Q: A lysine juts from a helix of the cryptic POLO box 1 domain of PLK4, a serine/threonine kinase from Nematostella vectensis. That domain is the target, and the binder is a nanobody, numbered sequentially rather than by an antibody scheme.

Target: SLGELTEPLNAERLRPIRQKTRNAVVSITDEAEVCLEFLQQKGGQSIVTEVIRIASNGMKISVYQPSEAEKVLGSEPPLPPSAGNGSYLFPSLPSKYWKKYKYAAKFVQLVRKL

Starting nanobody: EVQLLESGGGEVQPGGSLRLSCAASGFTFSESVMSWYRQAPGKQREWVSTIDDDEMILYAESVKGRFTISRDNAKNTLYLQMSSLRAEDTAVYYCAKERGEGVIQPAGVESWGQGTLVTVKP

The two are predicted to dock like this:
């Protein structure tokens, strides 16, 4: 399991929201997907270096770097490129992503209280 | 007994800044979910911002980009840094301890402070 996290997150029917944190943007999209966009500052711009996109039922996790055309921080999470992304199911999520997934799950729990 | 004491309110010109503080006691502050609410004259109390025990933060749309919530667990103190203040920000501001289970809205608040008045005047 992901530490104490024994079930996937569930963002179904939650309202869209987008919040910048210290070095990431966390959001729930119009399709109720949960996205983490990790940021780096470069030449006065915020650049998205990695995206973790989690399906609304929490089961499918996509990890990718945005294309050059979509890497500058915008109003919506960058879409996955046509090739070169990782895709995992929750039970098989590599341990290097567990902390990030748990963060997304906690965000969902907080938003549900609104 | 949970106690929440707000301070830092006052009069300020439009575009000005204020920092509100809330001294907390009677509970394990570091494990709490804390919020600011405000109530303008003649209006219902409305949510402003929430910070949880992991410092995950949410803002009402009306204050996003202008207000910053923070906490200092060593001092058991919640803060609200307000900038770019507008006339519509005039209100009594309340520190609130949220329930462990429940919604983030006035009816779901476990404990309220007494409030501190913020007045934005031309």
């Amino acid at each position: 399991s992901l530490g104490e996290l024994t079930e996937p997150l569930n963002a179904e029917r939650l309202r869209p929201i987008r919040q910048k944190t210290r070095n990431a943007v966390v959001s729930i999209t119009d399709e109720a997907e949960v996205c983490l966009e990790f940021l780096q500052q470069k030449g006065g711009q915020s650049i998205v270096t990695e995206v973790i996109r989690i399906a609304s039922n929490g089961m499918k996790i996509s990890v990718y770097q945005p294309s050059e055309a979509e890497k500058v921080l915008g109003s919506e999470p960058p879409l996955p490129p046509s090739a070169g992304n990782g895709s995992y199911l929750f039970p098989s999520l590599p341990s290097k992503y567990w902390k990030k997934y748990k963060y997304a799950a906690k965000f969902v729990q907080l938003v549900r209280k609104l | 007994e949970v106690q929440l004491l707000e301070s830092g309110g006052g009069e300020v010109q439009p575009g000005g800044s204020l920092r509100l503080s809330c001294a907390a006691s009677g509970f394990t502050f570091s494990e709490s979910v804390m919020s600011w609410y405000r109530q303008a004259p003649g209006k219902q109390r409305e949510w402003v911002s929430t910070i949880d025990d992991d410092e995950m933060i949410l803002y009402a749309e009306s204050v996003k980009g202008r207000f910053t919530i923070s906490r200092d667990n060593a001092k058991n103190t919640l803060y609200l840094q307000m900038s770019s203040l507008r006339a519509e920000d005039t209100a009594v501001y309340y520190c609130a301890k949220e329930r462990g289970e429940g919604v983030i809205q006035p009816a779901g608040v476990e404990s309220w402070g007494q409030g501190t008045l913020v007045t934005v005047k031309p």

How do the two meet?

A: That lysine, K106, forms salt bridges with the binder's D52, D53 and D54 in CDR2. Binder M56 and L58 cover target F107 and L110, while framework W47 and CDR3's I104 reach target L114. All structures and outcomes here are computational, judged from a predicted interface and not from an assay.

Q: What happens with D54->W and M56->L together?

A: Predicted affinity is far higher, and this mutant becomes the incumbent, the design that further changes build on. The pose shifts. Position 54 gives up its salt bridge, but the tryptophan lies against target N23, V26, F38 and Y103, with a backbone hydrogen bond to R22. L56 keeps target F107 and exchanges its other helix contacts for Q19 and T21. Binder D52 and I57 gain hydrogen bonds to target Y103 and Q19, respectively, while binder K64 and G100 lose theirs. Covering a largely hydrophobic patch plausibly helps, though neither change can take sole credit.

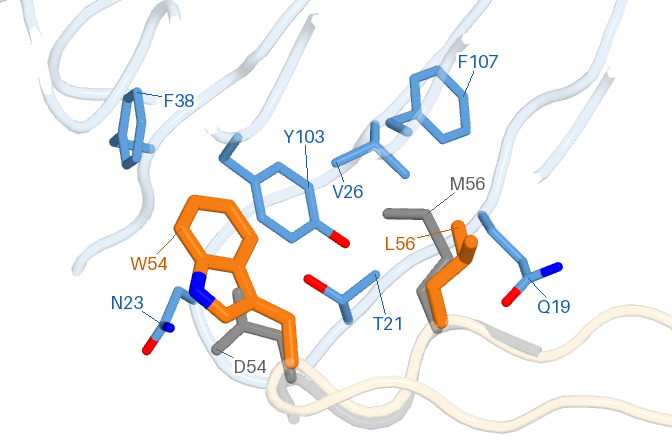
D54->W and M56->L near target T21, V26, F38 and F107, with the old binder laid onto the new pose, old side chains gray, new ones orange and target residues blue. Throughout, dashed lines are the polar contacts of just the one model drawn; the text goes by what most predictions agree on, which may be fewer bonds.

Q: And Q105->W in CDR3?

A: The calculation strongly disfavors it, so Q105 stays. The glutamine has no consistent contact, whereas tryptophan touches target K106 and L110 and makes backbone hydrogen bonds to Q109 and K113. However, the pose shifts, parting binder W47 from target L114 and binder L56 from target T21. The new contacts may come at the expense of the existing fit.

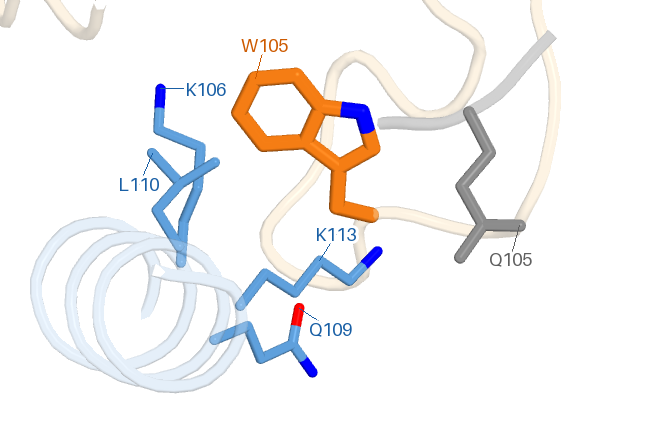
Q105->W beside target K106, Q109, L110 and K113, with the old binder overlaid on the new pose.

Q: What about its neighbor, with I104->L?

A: This is predicted to improve binding and is carried forward. Leucine keeps target L110 and K113 and adds L114, while binder E101 comes against target K106. Branching farther from the backbone seems to suit this nonpolar stretch.

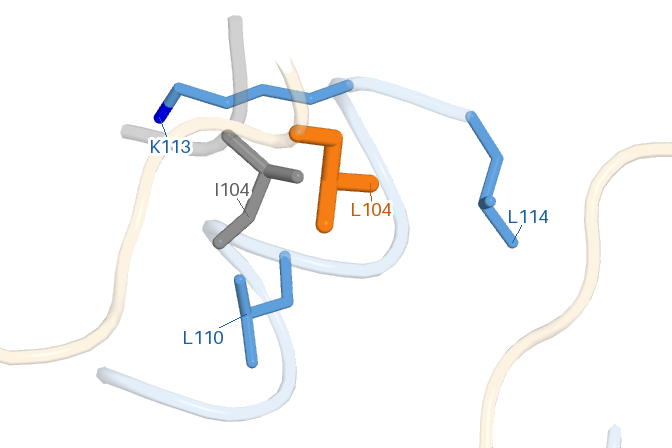
I104->L with target L110, K113 and L114.

Q: How does I57->T in CDR2 fare?

A: It is predicted to be tolerated, with about the same affinity, and the incumbent stands. Threonine retains the backbone hydrogen bond to target Q19 and adds another through its side chain, but binder L104 loses target K113. A hydrogen bond that replaces one to water may gain little.

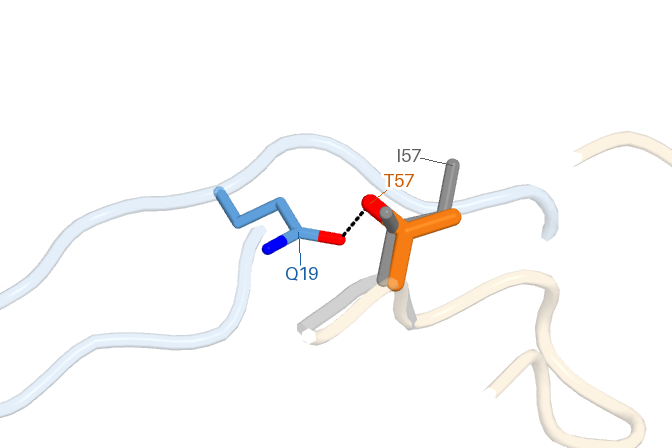
I57->T beside target Q19.

Q: What does D52->L do?

A: It is predicted to impair binding severely and is dropped. The aspartate hydrogen-bonds to target Y103 and pairs with K106, and a leucine side chain can do neither. That is a likely cause, but the mutant cannot be placed reliably, so its contacts are unknown.

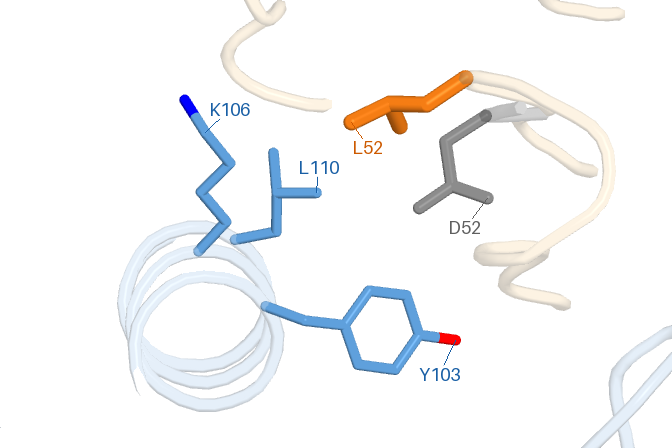
D52->L with target Y103, K106 and L110.

Q: And G102->M in CDR3?

A: This mutant is expected to be a much weaker binder, so glycine stays. Methionine rests on target L110, which glycine only grazes, and binder E101 gains a salt bridge to target K113. Yet binder W47 and L58 both lose target L114, and binder W54 loses target N23. The loop may need glycine's small size or flexibility.

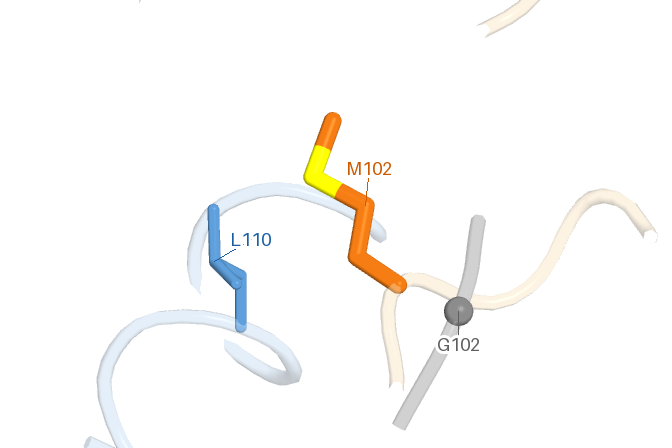
G102->M beside target L110.

Q: What comes of D52->E?

A: Predicted affinity is far lower, and the incumbent holds. Glutamate still pairs with target K106, but it loses Y103 and touches K99 in a different pose. Charge alone appears insufficient, and aspartate's shorter reach probably matters.

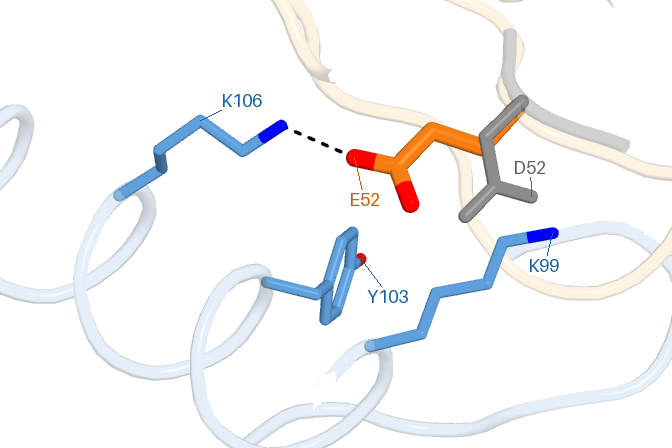
D52->E with target K99, Y103 and K106, the old binder overlaid on the new pose.

Q: How about E55->Q in CDR2?

A: The change is predicted to be damaging and is not kept. Glutamate forms a salt bridge with target R22, whereas neutral glutamine merely brushes Q19 and T21. Binder E101 gains a bridge to target K106 as binder D53 loses its own, and binder L58 and V103 each lose a contact. A negative charge facing the arginine seems useful.

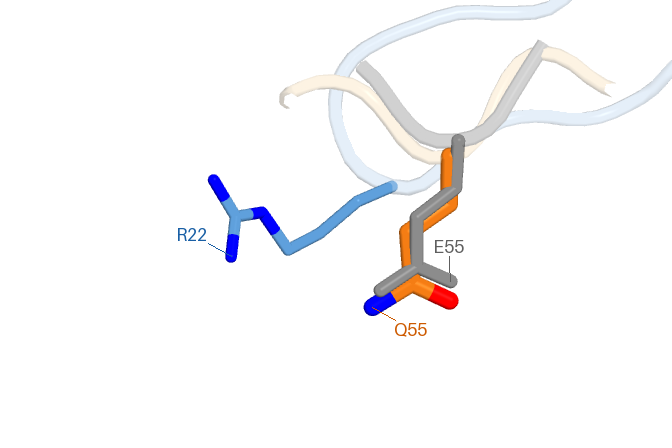
E55->Q beside target R22.

Q: And W54->Y?

A: It is heavily disfavored by the calculation, so tryptophan remains. No trustworthy pose emerges for comparison. Tyrosine's smaller ring may be unable to span target N23, V26, F38 and Y103 as tryptophan does.

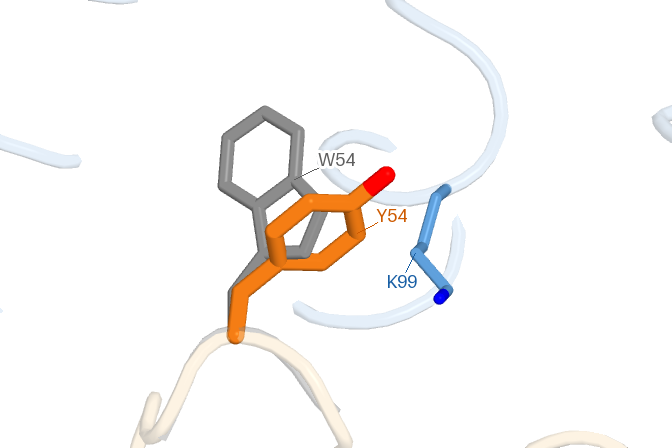
W54->Y with target K99, the old binder overlaid on the new pose.

Q: What does I57->L give?

A: Predicted affinity is higher, making this the incumbent. Both residues make the same backbone hydrogen bond to target Q19, so the contacts do not explain the gain.

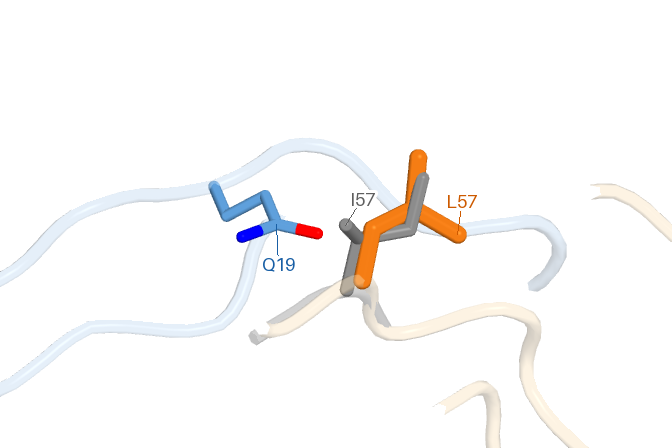
I57->L beside target Q19.

Q: What about V103->E in the binder's CDR3?

A: It is predicted to be advantageous and joins the incumbent. Valine already lies against target K113, and glutamate keeps that contact while adding a salt bridge. It probably suits both parts of the lysine, the hydrocarbon stem and the charged tip.

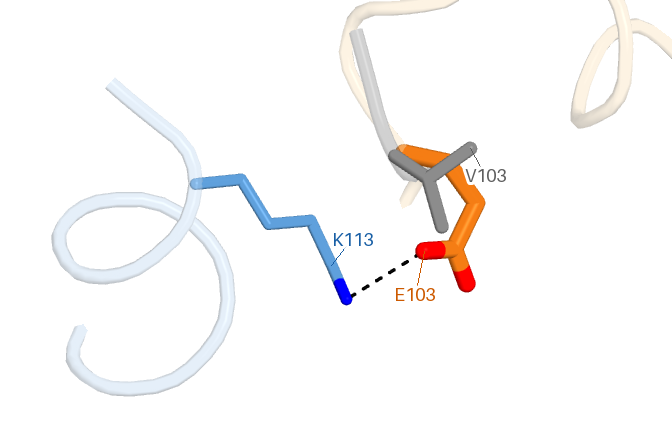
V103->E beside target K113.

Q: How does D52->R fare?

A: A far weaker binder is expected, and aspartate stays. The modelled placement is too uncertain to read. Replacing the acid that engages target Y103 and K106 with a long, positive side chain would plausibly repel the lysine.

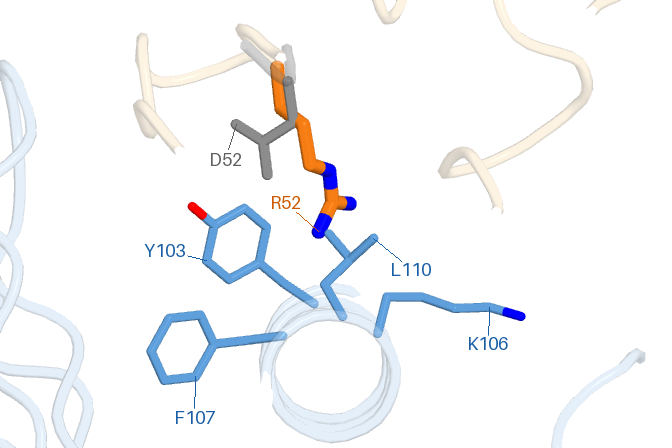
D52->R with target Y103, K106, F107 and L110.

Q: What if V33->Q in CDR1 accompanies W54->Y?

A: The pair is predicted to impair binding greatly, and neither is kept. Position 33 only skims the target before and after. Y54 retains the backbone bond to target R22 and contact with Y103, but loses N23, V26 and F38. Target K106 also loses its bridges to binder D52 and D53 and its contact with E101. The effects cannot be separated here, though tyrosine's earlier result makes it the likelier cause.

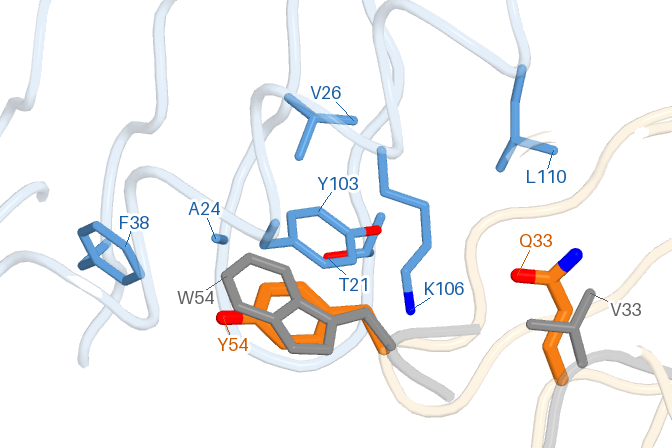
V33->Q and W54->Y with target V26, F38, Y103, K106 and L110.

Q: And W54->E?

A: This is predicted to be very damaging, leaving the incumbent in place. Glutamate likewise holds target R22's backbone and Y103 while losing N23, V26 and F38. Binder R71 ends up near the like charge of target R22, and binder L104 loses target L114. An acid seems a poor match for the hydrophobic patch.

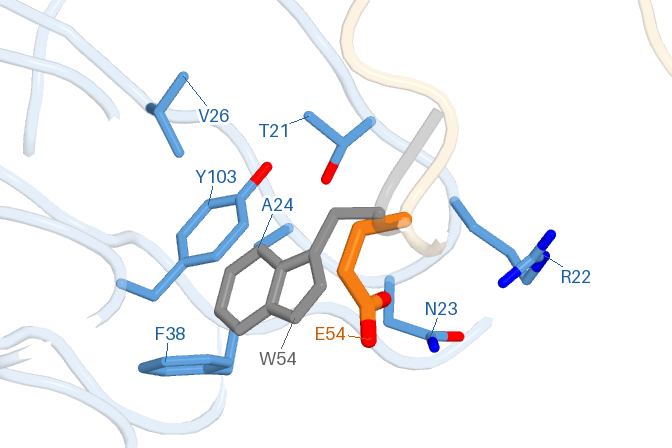
W54->E with target R22, N23, V26, F38 and Y103.

Q: Which design is best overall?

A: The one carrying D54->W, M56->L, I57->L, V103->E and I104->L. Its interface is modelled with confidence, and its predicted affinity is far higher than the starting nanobody's.

Final nanobody: EVQLLESGGGEVQPGGSLRLSCAASGFTFSESVMSWYRQAPGKQREWVSTIDDWELLLYAESVKGRFTISRDNAKNTLYLQMSSLRAEDTAVYYCAKERGEGELQPAGVESWGQGTLVTVKP

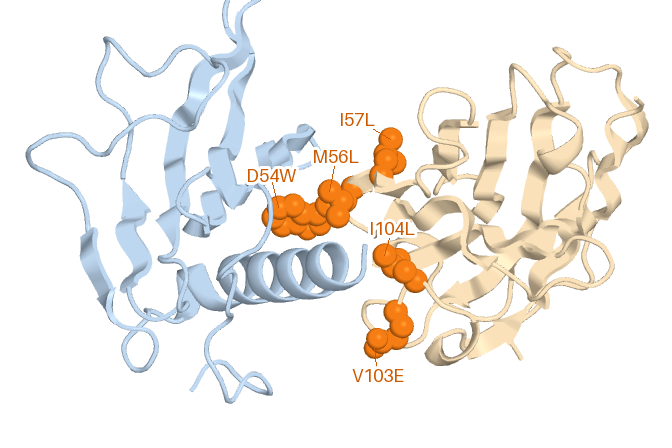
The final complex, with the target pale blue, the binder pale orange and side chains that differ from the start as orange spheres.

Q: What does this target want from a binder?

A: The predictions favor hydrophobic contacts bordered by acids, mostly from CDR2. They prefer tryptophan at binder position 54 over target V26, F38 and Y103, and aspartate at 52 to engage target Y103 and K106. Binder D53, E55 and E103 pair with target K106, R22 and K113, respectively. Binder L56 covers target F107, binder L57 holds target Q19 through its backbone, and binder W47, L58 and L104 gather around target L114.

The calculation disfavors shrinking position 54, lengthening or removing the acid at 52, neutralizing 55, and putting bulky residues at 102 or 105, where new contacts come with the loss of established ones.